User: How can a small helical binder cover a surface where aromatic and aliphatic side chains lie among charged ones? The target is a DUF4252 domain-containing protein from Bacteroidota, possibly just one domain of it.

Target sequence: MINLQKALISAVFIALFFSCSKTENKLTGDLYFVLLDASNYQIISEDRRRDYKETAERLASEDSLNKPQQELVRKYEFLRRNDVLDKPKIFVKTPSGKVEEIYISLEKFKTISEYSLQKLIENNQRVYLEMQIDSSEDGLAIANKMLTIQIKDGQTFYKQN

Starting minibinder, 63 residues: GKKKYSKEEREKKLDKLKKAYKRVKEGDDEENEPKDIKTVKSVIKELADDDNEEVKIFILLIL

Backbone model:
């Protein structure tokens, strides 16, 4: 009698746990840096997309690939399937100190790129981000939804010149 | 001569880029962090038009 009741309670907790799964793909952290600013990214994105496609497709037809070549082919297929070959990437430092690479829309990238990180660092401020991760594979992540972009007080983890 | 970098210079630059990028990605070397970020950006720019396959693949991997 009691064991059956405990089993039912456990099953309910498991079901409730699964029904909250939509929040499990949330990533939070601070903007760490970007490799290319928005103007440079717009200039090179067409060339990058062409070079990526040509290189990855050629490699995919070869008998054997070394490790960097295999990584390129896997990355190309992931980015292509998710239609993000032409989208910019940001680096985010999580509260654990881990650096994550996140692909985002050009619109949100331009918004983020307008912050003067040097000025924020001088004011002991940081750009706090909350993102919903739509897809992830092998250390690659895509966020097409930015839930929060917020300037917060507190020391940032990087200094950029 | 329009050759920008010798094979040895290219290999050194690519190794420098790989090491700096690895350290930036690891995020645990606060003392060298600003220098490593500057290095990654600088060397990507220096090697952007290099037609060497290994260079092209690495730059595509990190962009």
């Amino acid at each position: 009698m009691i064991n059956l009741q405990k089993a039912l309670i456990s099953a309910v907790f498991i079901a409730l746990f699964f029904s909250c799964s939509k929040t499990e793909n949330k990533l939070t952290g601070d903007l760490y840096f970007v490799l290319l600013d928005a103007s440079n990214y717009q200039i090179i994105s067409e060339d990058r997309r062409r070079d990526y496609k040509e290189t990855a497709e050629r490699l995919a037809s070869e008998d054997s690939l070394n490790k960097p070549q295999q990584e390129l082919v896997r990355k190309y297929e992931f980015l292509r399937r998710n239609d993000v070959l032409d989208k910019p990437k940001i680096f985010v430092k999580t509260p654990s100190g881990k650096v994550e690479e996140i692909y985002i829309s050009l619109e949100k990238f331009k918004t983020i790129s307008e912050y003067s990180l040097q000025k924020l660092i001088e004011n002991n401020q940081r750009v706090y981000l909350e993102m919903q991760i739509d897809s992830s594979e092998d250390g690659l992540a895509i966020a097409n939804k930015m839930l929060t972009i917020q300037i917060k007080d507190g020391q940032t983890f990087y200094k950029q010149n | 001569g329009k050759k920008k970098y010798s094979k040895e210079e290219r290999e050194k630059k690519l190794d420098k880029l790989k090491k700096a990028y690895k350290r930036v990605k690891e995020g645990d070397d606060e003392e060298n962090e600003p220098k490593d970020i500057k290095t990654v950006k600088s060397v990507i720019k220096e090697l952007a038009d290099d037609d060497n396959e290994e260079v092209k693949i690495f730059i595509l991997l990190i962009l």

Advisor: It has to bury the nonpolar groups while leaving the charges with partners or water. At the start, binder helix 1 lies against target F33 and F91, helix 2 runs along target Y32 to L35, and helix 3 meets target Y52, P68 and L72. All structures here are computed, so read every effect on binding as a prediction, not a measurement. Each round alters the baseline, meaning the best design so far.

User: What do E26M and L60V do to the binder?

Advisor: They are expected to hurt, so the baseline stays. In helix 3, L60 rests on target Y52 and L72, while the shorter valine reaches only Y52. Binder I57 also loses target P68, and position 26 only grazes the target either way. Reduced packing may outweigh new salt bridges from binder D49 and K56, though the contacts do not settle the cause.

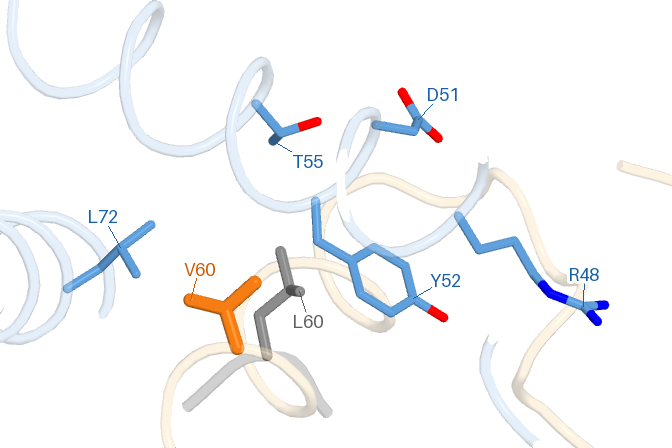
L60V near target Y52 and L72, with the old side chain gray, the new one orange and target residues blue. Throughout, dashed lines are the polar contacts of just the one model drawn; some don't hold up in repeat predictions, and the text doesn't count them.

User: What about E53M with L61I?

Advisor: No real change is expected, and neither is kept. Methionine gives up the salt bridge to target R58. Isoleucine preserves the packing on target E71 and L72 and adds P68, so this patch seems to accept either aliphatic shape.

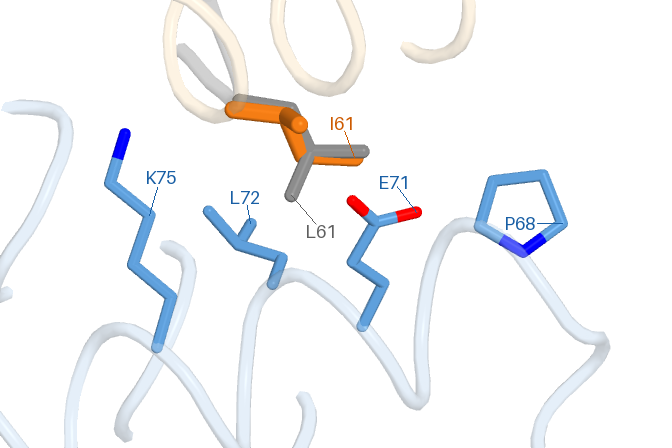
L61I beside target P68, E71, L72 and K75.

User: How do K41R and L63F fare?

Advisor: They tie with the baseline, which stands. Arginine in helix 2 still hydrogen-bonds to the target backbone at V34 and trades packing on L35 for another such bond. The terminal phenylalanine spreads over target L35, L36 and R48, with no evident net benefit.

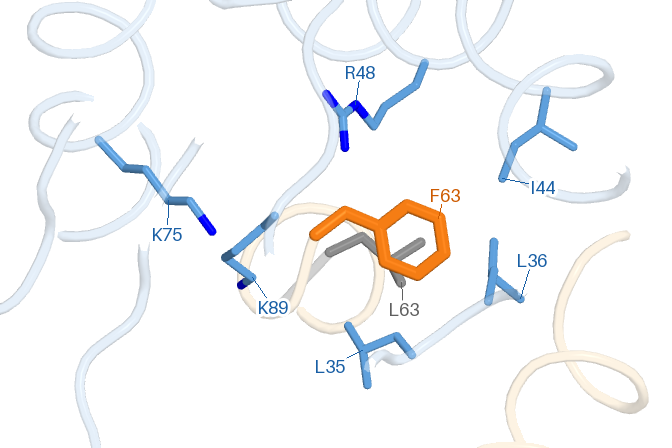
L63F among target L35, L36, R48 and K89.

User: And K41L with L63W?

Advisor: The score is about level, so both are set aside. Leucine keeps the contact with target L35 but has no side-chain donor for the V34 backbone. Tryptophan leaves target L35 for target I44 and R48. The lysine's hydrogen bond appears dispensable in this pairing.

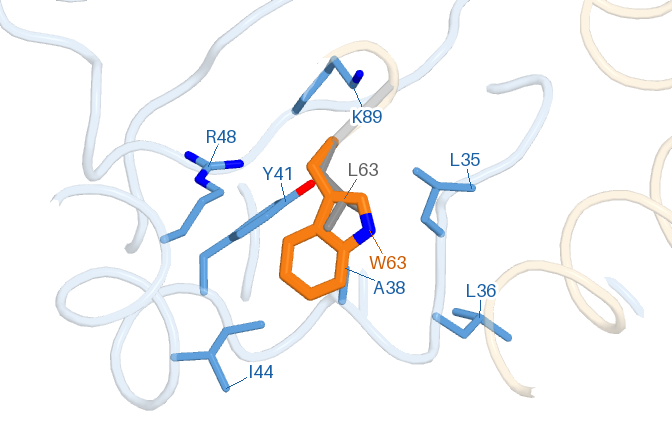
L63W with target L35, I44, R48 and K89.

User: What follows from E53H and L63V?

Advisor: Predicted binding hardly moves, and the baseline remains. Histidine merely brushes target R58, where glutamate forms a salt bridge. Valine lies on target L36 instead of L35 and retains the bond to R48, which comes from the binder's backbone and needs no particular side chain.

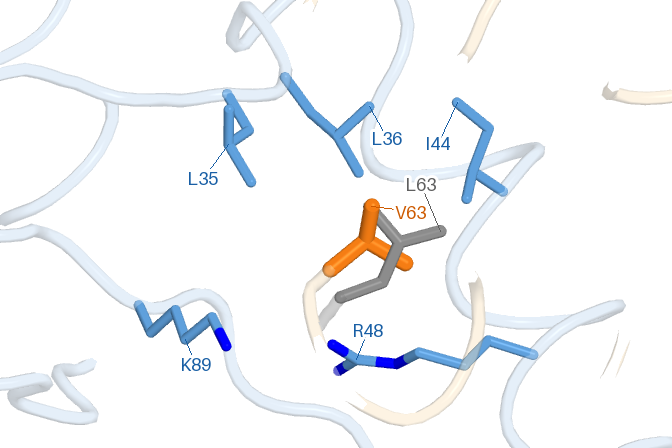
L63V near target L35, L36 and R48.

User: What happens with Y21G and I37V?

Advisor: This is expected to be a weaker binder and is dropped. Binder Y21 in helix 1 covers target F91 and hydrogen-bonds to E101, and glycine does neither. Binder K25 also stops packing against target E101. Valine at 37 still meets target F33, so the missing ring, perhaps with glycine's poor helix propensity, is the likelier cause.

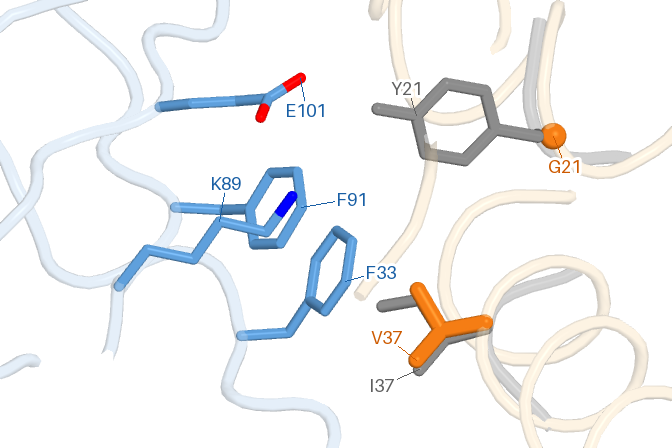
Y21G and I37V with target F33, F91 and E101.

User: How about V24K and I62E?

Advisor: They are expected to hurt badly and are discarded. In the baseline, V24 sits on target F33 and the I62 backbone bonds to target K89. The variant cannot be placed reliably, so its contacts are unknown. Burying a lysine against an aromatic patch is a plausible cost, but the glutamate could contribute too.

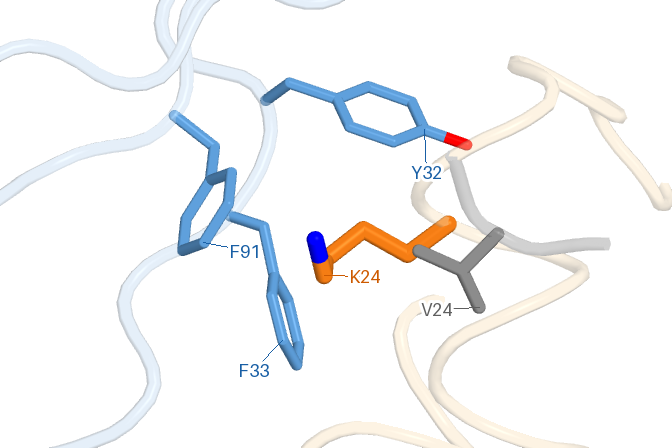
V24K beside target Y32, F33 and F91.

User: What do E53S and L63Y give?

Advisor: A design about equal by the score, which is not adopted. Serine loses the salt bridge to target R58. Tyrosine lies against target L36 and R48, with backbone hydrogen bonds to K75, K89 and Y103. Both binder positions look permissive, unless gains and losses keep cancelling.

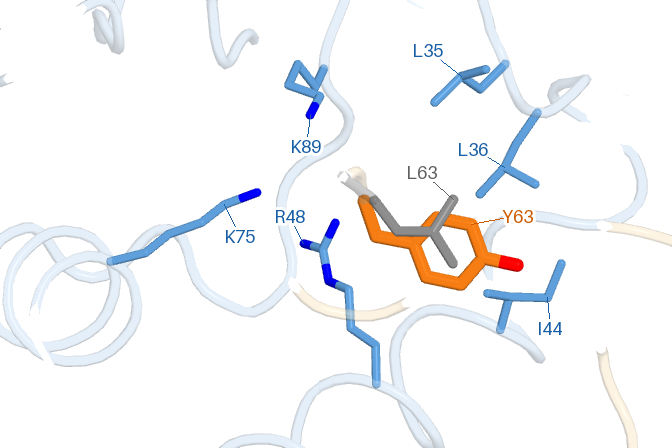
L63Y among target L36, R48, K75 and K89.

User: And P34D with L60N?

Advisor: The pair is expected to make little difference, so the baseline holds. Aspartate in helix 2 loses the proline's contact with target K159. Asparagine keeps target Y52, loses L72 and gains a backbone bond to K75. Since L60V also loses target L72, that loss alone seems not to explain the first round.

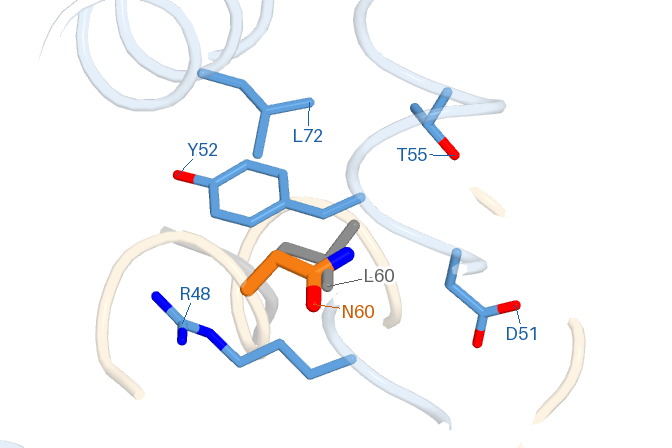
L60N near target D51, Y52 and L72.

User: What comes of Y21K and I44E?

Advisor: The variant is far inferior by the score and is rejected. It replaces the ring on target F91 and the helix 2 isoleucine on target L35, and no dependable bound arrangement emerges. Both substitutions put charge against nonpolar partners, which is probably costly, though their shares cannot be separated.

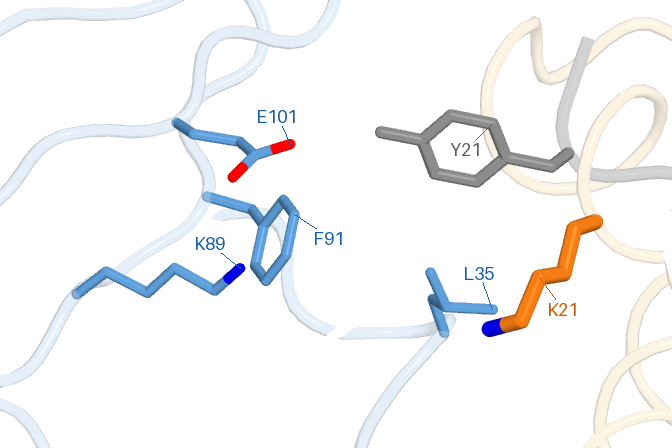
Y21K with target K89, F91 and E101.

User: What about K41F and L61E?

Advisor: Expect a much weaker binder, with neither carried forward. Phenylalanine packs against target V34 and L35 without the lysine's hydrogen bond. Glutamate keeps only the backbone bond to target K75, losing E71 and L72, while binder I57 and L60 lose target P68 and L72 respectively. Since 41 tolerates leucine, suspicion falls on the new acid, placed by a hydrophobic patch and the like-charged target E71.

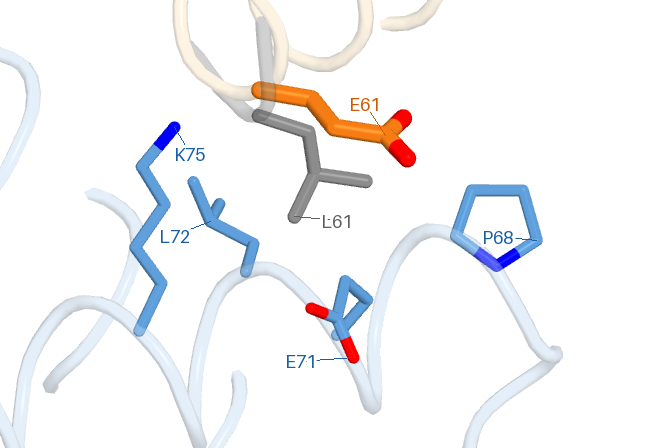
L61E beside target P68, E71, L72 and K75.

User: How do I44E and I57P do?

Advisor: Together they are expected to hurt, and the baseline is unchanged. Binder E44 has no stable contact to replace target L35. Proline meets target T55 instead of P68 and L72, and binder L60 loses target L72 as well. Proline may distort helix 3, but either loss of packing could matter.

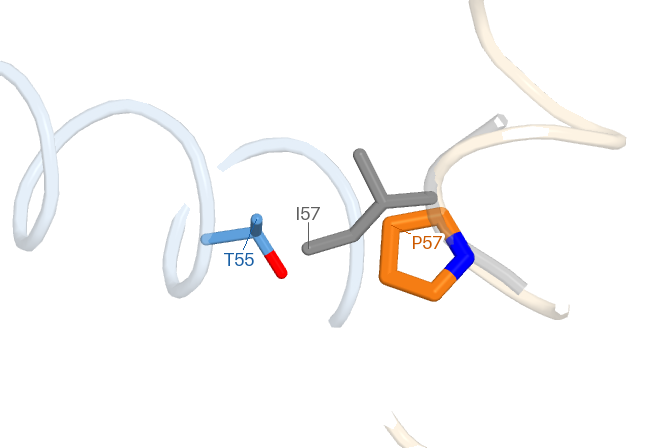
I57P near target T55, with the old binder laid onto the new pose.

User: What is the effect of Y21F and P34L?

Advisor: They are expected to help, and both enter the baseline. Phenylalanine stays on target F91 without the hydrogen bond to E101, suggesting that the ring matters more than the hydroxyl. Position 34 moves from target K159 to L117, and binder V24 gains a backbone bond to target Y32. Leucine against leucine is a plausible source of the gain, though neither substitution is tested alone.

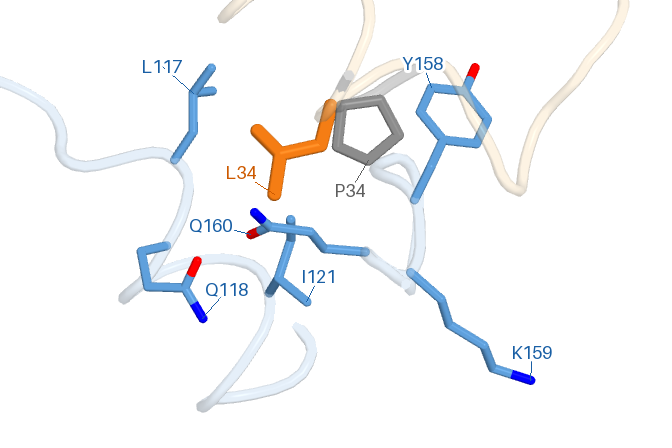
P34L with target L117, Q118, I121 and K159.

User: From there, what do K25R and E26K do?

Advisor: They leave the score about where it is and are not kept. Arginine preserves the packing and salt bridge with target E101, losing a hydrogen bond to the V99 backbone. Position 26 only skims the target, which may be why reversing its charge is tolerated.

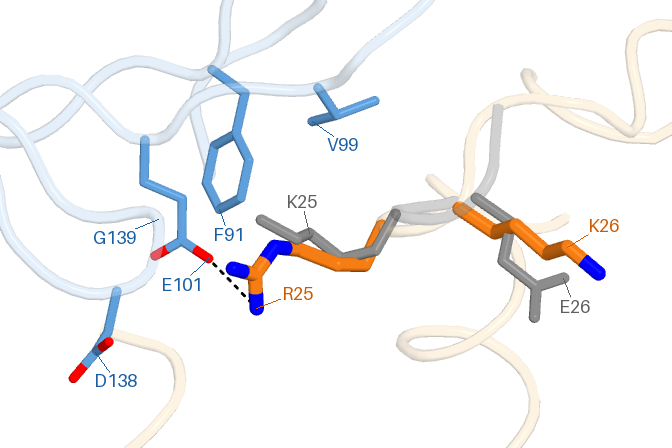
K25R and E26K near target F91, V99 and E101.

User: And K25M with L60H?

Advisor: This is expected to be a stronger binder and becomes the baseline. Methionine gives up the salt bridge to target E101 and the bond to V99, but lies across F91, V99 and E101. Histidine keeps the packing that leucine now has on target D51, Y52 and L72, adds R48 and hydrogen-bonds to D51. Binder K56 also gains a salt bridge to target D51. A polar ring may suit this partly charged spot, but the credit belongs to the pair.

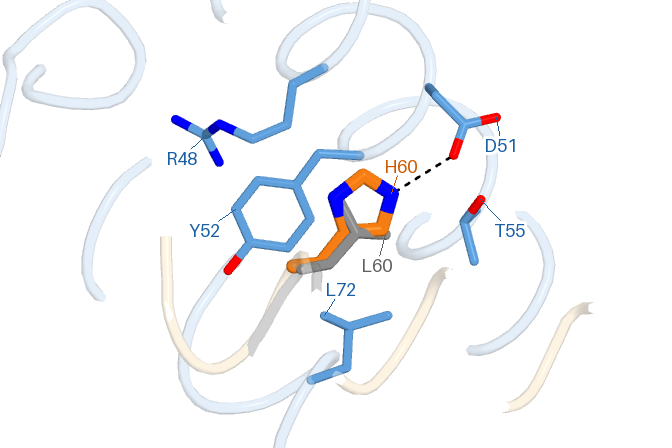
L60H among target R48, D51, Y52 and L72.

User: What about E30D and K41Q?

Advisor: They are expected neither to help nor to hurt, and are left out. The shorter aspartate almost loses target K159. Glutamine reproduces the lysine's bond to the target V34 backbone and its packing on L35, so a positive charge seems unnecessary there.

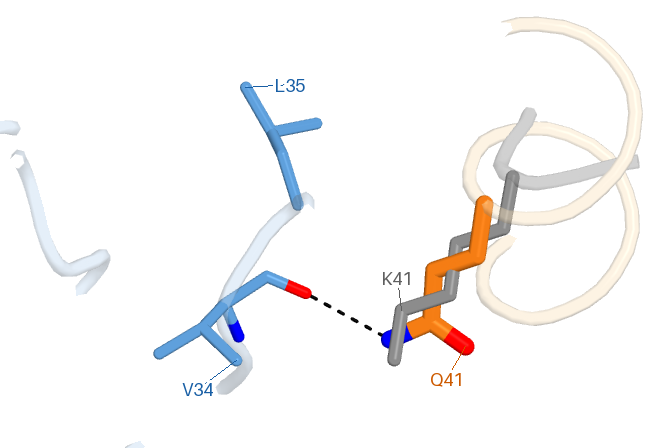
K41Q beside target V34 and L35.

User: How do K56R and I57K fare?

Advisor: The result is inferior by the score, so neither stays. Arginine keeps the salt bridge to target D51 but approaches the positive R50. Lysine leaves target P68 and L72 for D51 and a salt bridge with E54, while binder E53 loses its bridge to target R58. The new ion pair apparently cannot repay the lost packing and possible repulsion.

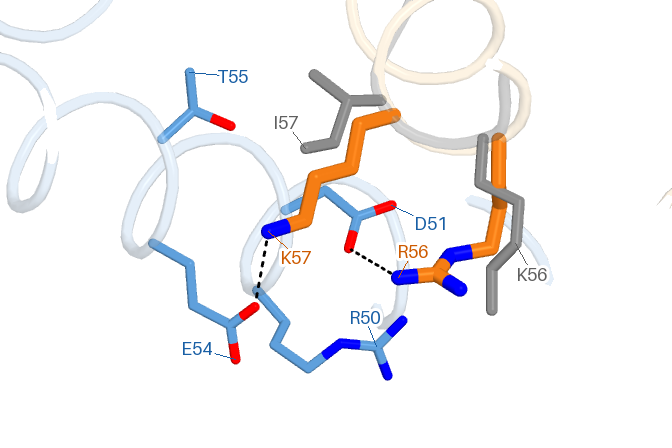
K56R and I57K near target R50, D51 and E54, with the old binder laid onto the new pose.

User: What happens with K56E and L63P?

Advisor: They are expected to hurt greatly and are dropped. Baseline K56 pairs with target D51, and L63 covers target L35, L36 and R48. The variant has no trustworthy placement, so new contacts cannot explain the result. Glutamate may repel target D51, and proline may constrain an otherwise tolerant terminus.

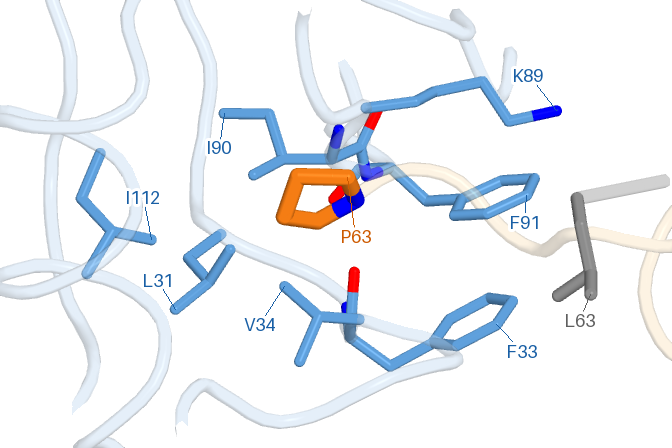
L63P with target F33, V34, K89 and F91, the variant laid onto the earlier design's pose.

User: And F21T with H60A?

Advisor: A weaker binder is expected, and the baseline stands. Threonine fails to hold target F91, while alanine keeps only target Y52 of the histidine's partners. Each replaces a ring with a small side chain, so both may leave surface uncovered.

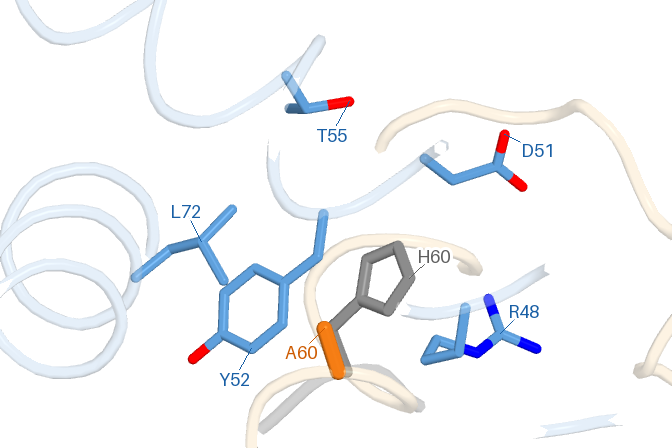
H60A near target R48, D51, Y52 and L72.

User: Which design comes out best overall?

Advisor: The one carrying Y21F, K25M, P34L and L60H. It is far superior to the start by the score, and its interface is predicted with confidence.

Final sequence: GKKKYSKEEREKKLDKLKKAFKRVMEGDDEENELKDIKTVKSVIKELADDDNEEVKIFIHLIL

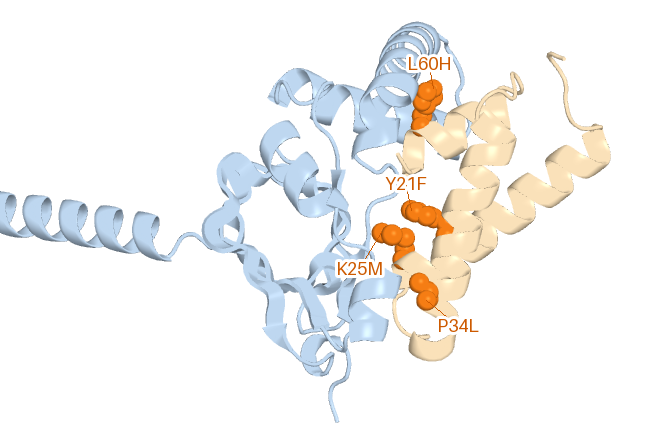
The whole final complex, with the target pale blue, the binder pale orange and side chains that differ from the start as orange spheres.

User: What does this target want from a binder?

Advisor: The predictions favor nonpolar packing from all three helices, though paired substitutions make each assignment an inference. In helix 1, that means an aromatic ring at 21 on target F91, valine at 24 on target F33, and methionine at 25 alongside. In helix 2, it means leucine at 34 against target L117 and I121, with aliphatic residues at 37 and 44 for target F33 and L35. In helix 3, aliphatic residues at 57 and 61 cover target P68 and L72, while histidine at 60 and lysine at 56 engage target D51.

Binder positions 26, 41, 53 and 63 appear more forgiving. The predictions disfavor charge at 21, 24, 44, 57 or 61, a small residue at 21, and the pairs that bring an acid to 56 or 62, valine or alanine to 60, or proline to 57 or 63.